# Fitting an antibody to a bacterial NIPSNAP domain protein

The surface to be covered on this bacterial NIPSNAP domain-containing protein is mostly helical, with strand residues along one edge. The binder is an antibody Fv.

Target: MFYFVSFNPRERAKRDQIVEAYRRYARHFEKKIPQFKLVGFYSRSVLLGSRPHYLAIWEFSDYSNLDEWNKVFAKDKEGQKLAKALGDLATDWEAKVMSNLI

Starting binder: VH: EVQLVESGGGLIQPGGSLRLSCAASGLTFGFFGLSWVRQAPGKGLEWVSVLYFVGTTYYAGSVKGRFTISRDNSKNTLYLQMNSLRAEDTAVYYCARNNFGQTMDVWGQGTTVTVSS VL: DIQMTQSPSSLSASVGDRVTITCRASQSIDDLVNWYQQKPGKAPKLLIYADDLLESGVPSRFSGSGSGTDFTLTISSLQPEDFATYYCQQYDDSDLWTFGPGTKVDIK

Predicted complex (target, then binder):
Amino acid sequence: MFYFVSFNPRERAKRDQIVEAYRRYARHFEKKIPQFKLVGFYSRSVLLGSRPHYLAIWEFSDYSNLDEWNKVFAKDKEGQKLAKALGDLATDWEAKVMSNLI
Amino acid sequence: EVQLVESGGGLIQPGGSLRLSCAASGLTFGFFGLSWVRQAPGKGLEWVSVLYFVGTTYYAGSVKGRFTISRDNSKNTLYLQMNSLRAEDTAVYYCARNNFGQTMDVWGQGTTVTVSS
Amino acid sequence: DIQMTQSPSSLSASVGDRVTITCRASQSIDDLVNWYQQKPGKAPKLLIYADDLLESGVPSRFSGSGSGTDFTLTISSLQPEDFATYYCQQYDDSDLWTFGPGTKVDIK
Repeated sequence: MFYFVSFNPRERAKRDQIVEAYRRYARHFEKKIPQFKLVGFYSRSVLLGSRPHYLAIWEFSDYSNLDEWNKVFAKDKEGQKLAKALGDLATDWEAKVMSNLI
Repeated sequence: EVQLVESGGGLIQPGGSLRLSCAASGLTFGFFGLSWVRQAPGKGLEWVSVLYFVGTTYYAGSVKGRFTISRDNSKNTLYLQMNSLRAEDTAVYYCARNNFGQTMDVWGQGTTVTVSS
Repeated sequence: DIQMTQSPSSLSASVGDRVTITCRASQSIDDLVNWYQQKPGKAPKLLIYADDLLESGVPSRFSGSGSGTDFTLTISSLQPEDFATYYCQQYDDSDLWTFGPGTKVDIK
């Protein structure tokens, strides 16, 4: 199963700030909840793309992993600091869960 | 921008039923939880229920078995079905987004439920 | 259940005063505390999360501190718009959250 997270930069946020903030966030989160693996973090390729500007794809086994994520994150002060730093750079957060068909 | 708007409050007799709605805009029902919190007249805040992304629900002991939290993703709306209402359920009912697990960072303006004879 | 108490239940202070509100948990909850502000007739607003982390857009005169069982919200220089009731909330119990009873701050 895959968790797709997309967002746009805030007006003053630069790409390298967003990439660094997401890399720190993702590395921390993979360590805390090893059932979640970052498949990749992408930006739209060129000016020909539409919104969203950024997409992260996470792989996980079943829906209980999402509830475990929330419970662990709620008690993780360092993870919350990293999420706040990312939230200060990004807006228009959207998420969805997708399953493999083949 | 996330906005939450509650509706469905009113005057109801004890033992009656009522369904509250919370319409969300600028919010997808991703891994965020959605909560109901109530405040009786002149009293403090009391958490009532939470619904997480995958349908896991929790309830305060005072409402468990009488209240049911649910959602309709096509309408981007959270519901609270309240059955067997009691006078002590009289309150303003807020919906809230649970960011970072248990941090309620976005609140609606509330809807009033009055349970009296 | 984790019970939360707050002190004082109410206070009056002048603009510019330093205001301190305390919250106590019935058992150790580490730093798993949030603070909310509620103005009359309005919904609550998150001020502080994880004991001492300031929510975006909240003025820097607000700060949180403490750990274990004793927690403090401080307003370093009270402003007229800070007239409100303040609530702490524990979230160490992931299945049952509790709020403190609130502290009402009146401006003289």

H: and L: mark the antibody's heavy and light chains, and unprefixed residues belong to the target. Numbering is sequential along each chain rather than following an antibody scheme. Every structure here is predicted, and every binding verdict is computed from those structures, not measured. Each mutant is compared with the parent, the best design so far.

## 1. H:F53I

Q: H:F53 in CDR-H2 rests against L66 and V97. Would isoleucine be worth keeping here?

A: Not especially; predicted binding barely changes, and the parent stays. Isoleucine only grazes N70, so the ring's contacts seem dispensable.

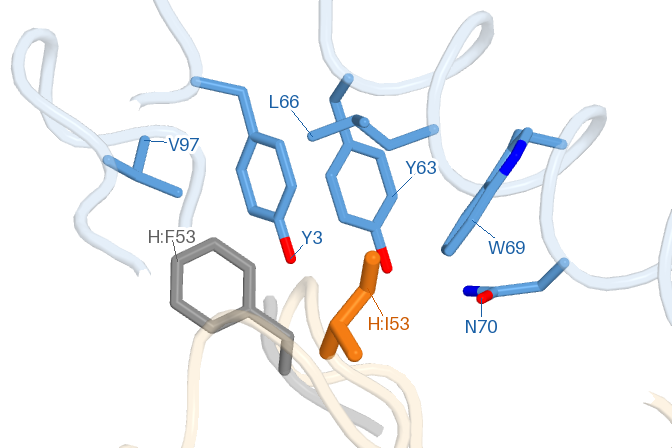
H:F53I near Y63, L66, N70 and V97, with the old side chain gray, the new one orange and target residues blue. Here and below, any dashes link polar atoms that lie close in one sampled model; the text goes by what most predictions agree on, which may be fewer bonds.

## 2. H:V54S, H:F100A, H:Q102L

Q: H:V54 touches Y63 and L66. In CDR-H3, H:F100 meets F73 and A83, and H:Q102 meets A74. If we make all three mutations, do we lose affinity?

A: No, we are predicted to gain it, and this becomes the parent. Serine keeps Y63 and hydrogen-bonds to D67, alanine sits against W69 and F73, and leucine covers A74. Pairing a hydroxyl with an acid may help, but the credit cannot be divided.

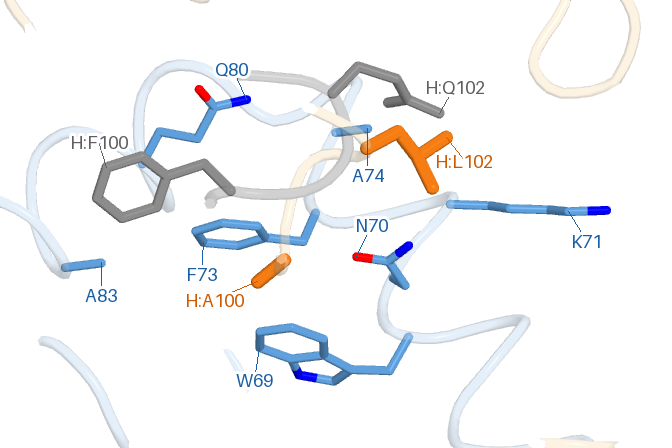
H:F100A and H:Q102L near W69, F73, A74 and A83.

## 3. H:Y52F, H:F53M, H:S54Q

Q: H:Y52 brushes D67, H:F53 contacts Y63, L66 and V97, and H:S54 touches Y63 and bonds to D67. How would you describe these mutations' impact on binding?

A: Strongly negative, by prediction. No reliable pose emerges. Losing serine's short reach to D67 is one possible cause among several.

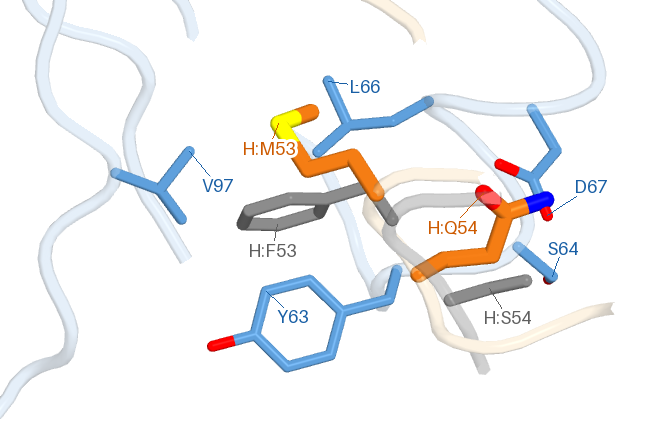
H:F53M and H:S54Q laid onto the parent's pose, near Y63, L66, D67 and V97.

## 4. H:S54E, H:L102I, L:Y49L

Q: H:S54 bonds to D67, H:L102 covers A74, and framework residue L:Y49 skims Q80 and K84. Should we expect these mutations to leave binding intact, or change it?

A: Change it, much for the worse, with no dependable pose predicted. Glutamate could repel D67, though either companion mutation may also matter.

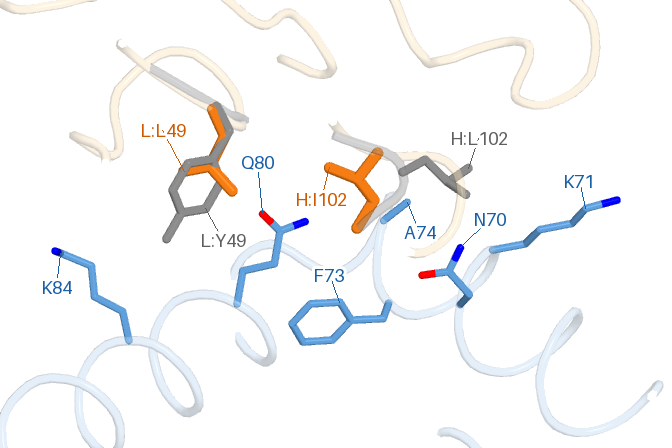
H:L102I and L:Y49L laid onto the parent's pose, near A74, Q80 and K84.

## 5. L:L96G

Q: L:L96 in CDR-L3 has no steady target contact. With glycine there, how does the binder compare with the parent?

A: It is predicted to bind better and becomes the parent. Glycine makes no steady contact either, but L:D31 switches its salt bridge from K77 to K75, L:L32 gains K77 and L:A50 gains Q80, while two backbone hydrogen bonds disappear. A more flexible loop may let the light chain resettle.

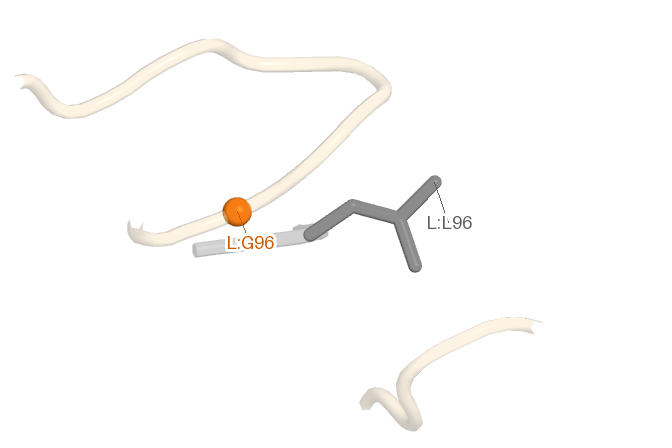
L:L96G, with no target residue close enough to draw.

## 6. H:F53I

Q: H:F53 now lies against Y63, L66 and V97. Is the isoleucine mutant worth pursuing on this parent?

A: Not for binding; the prediction is about unchanged. Isoleucine keeps Y63 and L66, and its backbone bonds to D67. However, H:T56 and H:Y58 lose their hydrogen bonds to D67 and K71, so gains and losses may cancel.

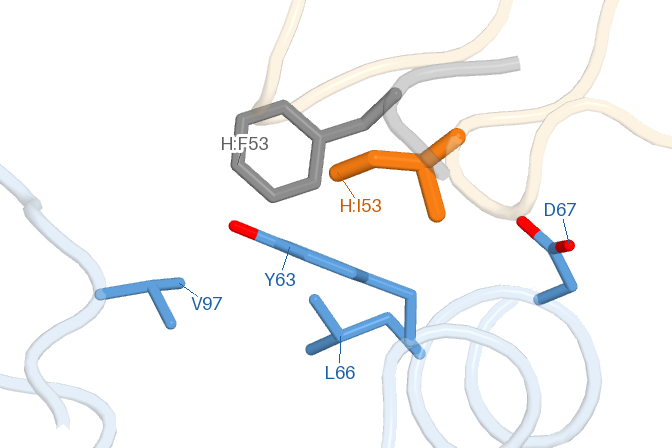
H:F53I near Y63, L66, D67 and V97.

## 7. L:L53Y

Q: L:L53 in CDR-L2 nestles against Q80, K81 and K84. Would tyrosine be worth adopting?

A: No, predicted binding declines sharply, and no convincing pose remains. A large, hydroxyl-tipped ring may fit these side chains less well than leucine does.

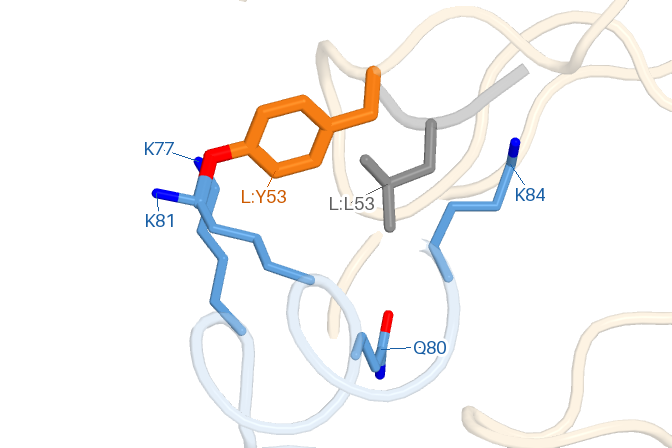
L:L53Y near K77, Q80, K81 and K84.

## 8. L:Y49D

Q: L:Y49 just reaches Q80 and K84. If we make it aspartate, do we lose affinity?

A: Yes, predicted affinity falls steeply, leaving no reliable pose. An acid near a lysine looks attractive, and the slight original contacts do not explain the loss.

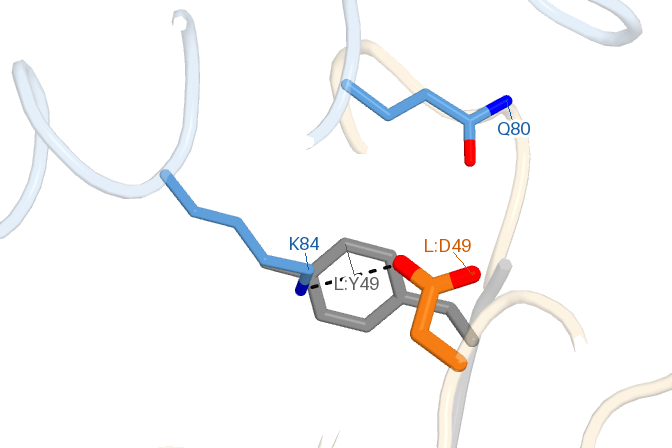
L:Y49D near Q80 and K84.

## 9. H:Y58E

Q: H:Y58 in CDR-H2 hydrogen-bonds to K71. What impact does glutamate have on binding?

A: Positive, by prediction, giving a new parent. Glutamate forms a salt bridge with K71, and H:Y52 and H:L102 also close against that lysine. A full negative charge probably holds it better than a neutral hydroxyl.

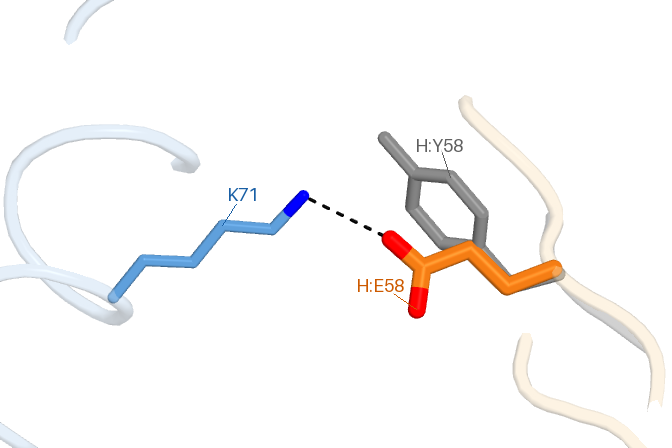
H:Y58E beside K71.

## 10. L:Y49K

Q: L:Y49 still skims Q80 and K84. Should we expect lysine to leave binding intact, or change it?

A: Leave it intact, in the model, so the parent stays. Lysine barely reaches Q80. The ring is apparently not essential; perhaps a long side chain supports nearby loops where short aspartate cannot.

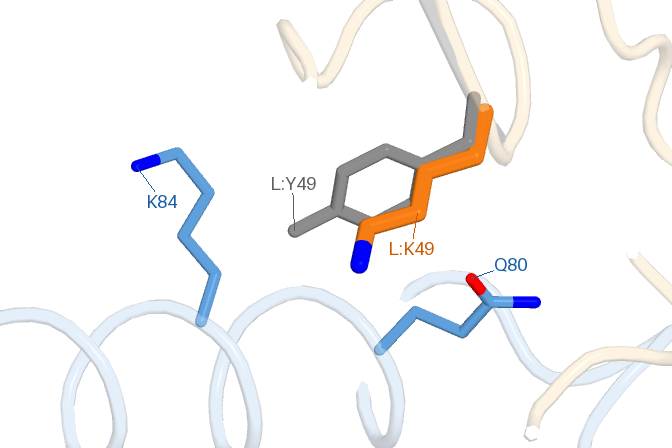
L:Y49K near Q80 and K84.

## 11. H:F53I

Q: H:F53 contacts Y63, L66 and V97, now with H:E58 in the same loop. Following the isoleucine mutation, how does binding compare?

A: It is predicted to be better, and the mutant becomes the parent. Isoleucine touches L66, the backbones of H:I53 and H:S54 both bond to D67, and H:F31 moves from L66 to A95 and K96. Unlike in trial 6, position H:58 keeps its link to K71, which may explain why a twice-neutral mutation now helps.

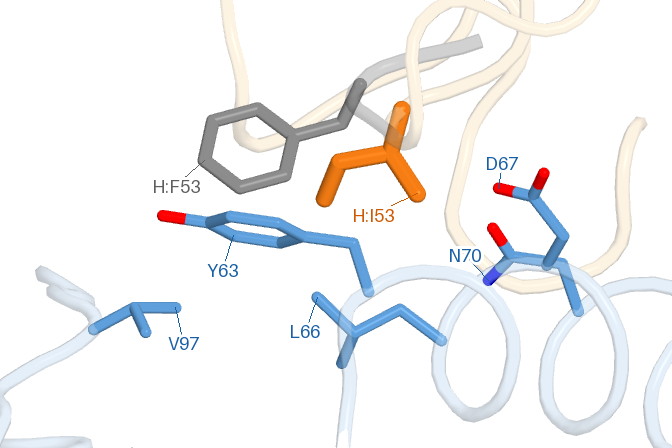
H:F53I near Y63, L66, D67, N70 and V97.

## 12. H:Y52M

Q: H:Y52 leans on D67 and K71. Is the methionine mutant worth pursuing?

A: Not for binding, which is computed to be about the same. Methionine keeps both contacts, suggesting that filling the space matters more than the ring or hydroxyl.

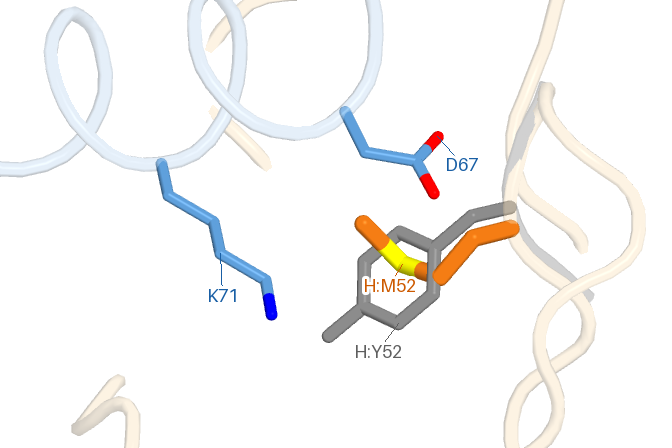
H:Y52M near D67 and K71.

## 13. L:D30Y, L:L32P, L:L53F

Q: In CDR-L1, L:D30 grazes K75 and L:L32 contacts K75 and K77, while L:L53 meets Q80, K81 and K84. Would these mutations be worth keeping?

A: No, predicted binding declines. Tyrosine reaches K77, proline adds A74 and phenylalanine retains leucine's partners, but L:D92 loses its salt bridge to K75. Weaker charge pairing may outweigh the added packing, though no single mutation can be blamed.

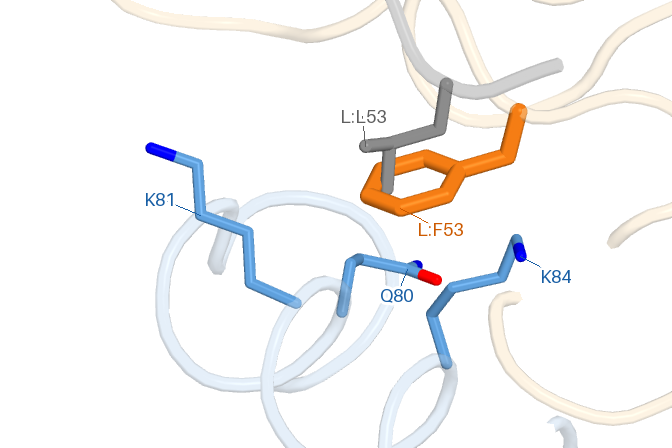
L:L53F near Q80, K81 and K84.

## 14. H:I53L, H:S54I, L:D93W

Q: H:I53 and H:S54 touch L66 and Y63 respectively, and both bond to D67. L:D93 forms a salt bridge with K75. Do these mutations cost affinity?

A: Yes, modelled affinity falls, and the pose changes. Leucine lands on W93, E94 and A95, isoleucine on Y3, and tryptophan on K71. Removing two polar anchors together plausibly lets the antibody slide.

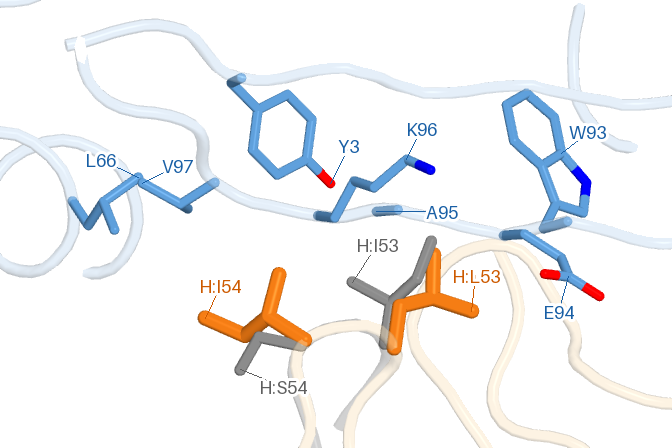
H:I53L and H:S54I near Y3, W93, E94 and A95, with the parent laid onto the mutant's pose.

## 15. H:Y52W, H:N98P, H:N99G

Q: H:Y52 rests on D67 and K71, while H:N98 and H:N99 in CDR-H3 lack steady target contacts. How do these mutations affect binding?

A: Negatively, by prediction. Tryptophan keeps both partners, and proline and glycine make no steady contacts. H:F32 gains W69 and N70, but H:I53 loses its D67 bond and H:F31 leaves A95 and K96. Extra bulk or a reshaped CDR-H3 could be responsible.

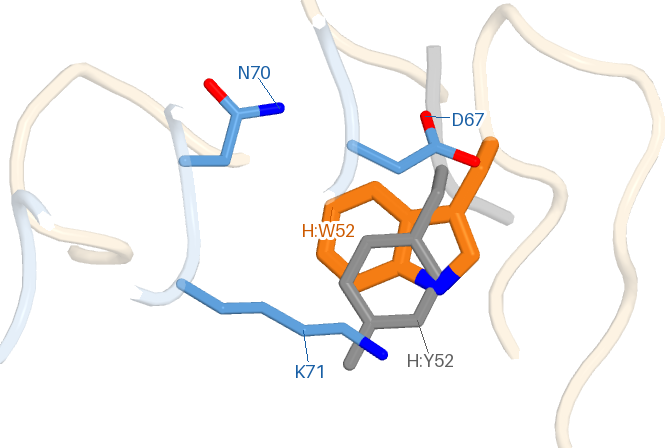
H:Y52W near D67, N70 and K71.

## 16. H:F31I

Q: H:F31 in CDR-H1 lies on strand residues A95 and K96. Should we expect isoleucine to preserve binding, or change it?

A: Preserve it, by computation, and the parent stays. Isoleucine retains only A95, H:S54 gains S64, and the H:E58 bridge to K71 disappears. The contacts do not explain why those losses cost so little.

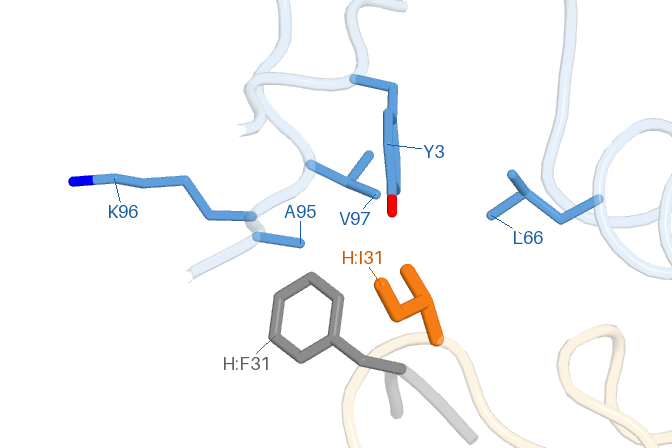
H:F31I near Y3, A95, K96 and V97.

## 17. H:T103Q, L:D31G, L:D52E

Q: H:T103 in CDR-H3 has no steady target contact, while L:D31 and L:D52 form salt bridges with K75 and K77 respectively. After these mutations, how does binding compare with the parent's?

A: It is predicted to be better, and all three carry forward. Glutamine hydrogen-bonds to Q80, and glutamate bridges both K77 and K81. Glycine only brushes K75, which also loses its bridge from L:D92. The longer polar side chains may more than compensate, but none is tested alone.

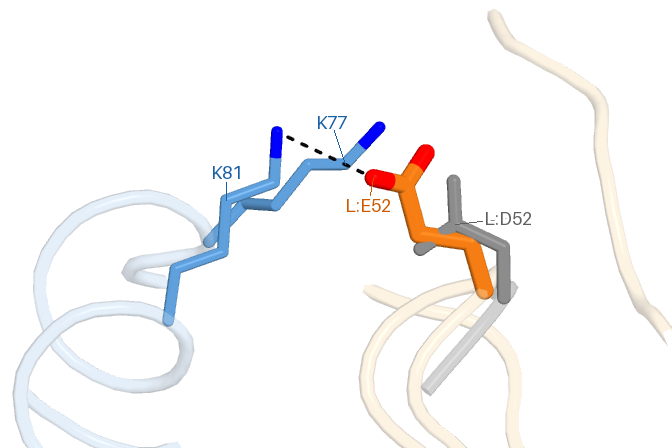
L:D52E near K77 and K81.

## What the target asks for

The mutant from trial 17 is the best overall, predicted to bind far better than the start. It carries H:F53I, H:V54S, H:Y58E, H:F100A, H:Q102L, H:T103Q, L:D31G, L:D52E and L:L96G.

Final binder: VH: EVQLVESGGGLIQPGGSLRLSCAASGLTFGFFGLSWVRQAPGKGLEWVSVLYISGTTEYAGSVKGRFTISRDNSKNTLYLQMNSLRAEDTAVYYCARNNAGLQMDVWGQGTTVTVSS VL: DIQMTQSPSSLSASVGDRVTITCRASQSIDGLVNWYQQKPGKAPKLLIYADELLESGVPSRFSGSGSGTDFTLTISSLQPEDFATYYCQQYDDSDGWTFGPGTKVDIK

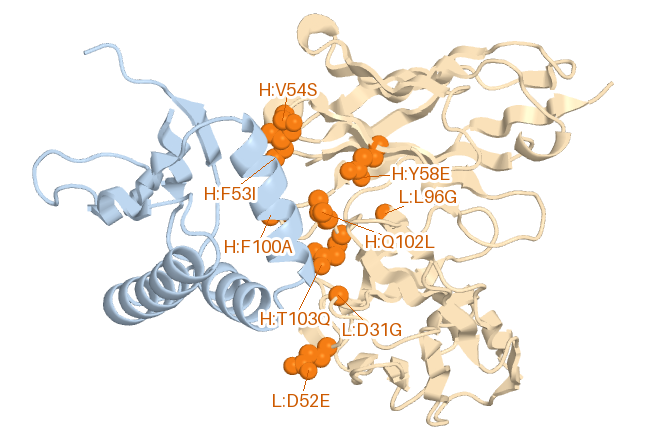
The final complex, with the target pale blue, the binder pale orange and side chains that differ from the start as orange spheres.

The predictions favor acids that reach the helical lysines: H:E58 for K71, L:D93 for K75, L:D51 and L:E52 for K77, and L:E52 again for K81. They favor a compact CDR-H2 tip, with H:I53 against L66 and H:S54 hydrogen-bonding to D67. Hydrophobic packing comes from H:A100 on F73, H:L102 on A74, L:L53 along Q80, K81 and K84, and H:F31 on the strands. H:Q103 supplies a polar partner for Q80, and glycine at L:96 seems to help indirectly.

The same predictions argue against aspartate at L:49 and tyrosine at L:53. Replacing H:S54 with larger residues, or stripping acids from around K75 in favor of bulky rings, also looks unfavorable, although that evidence comes only from combined mutations.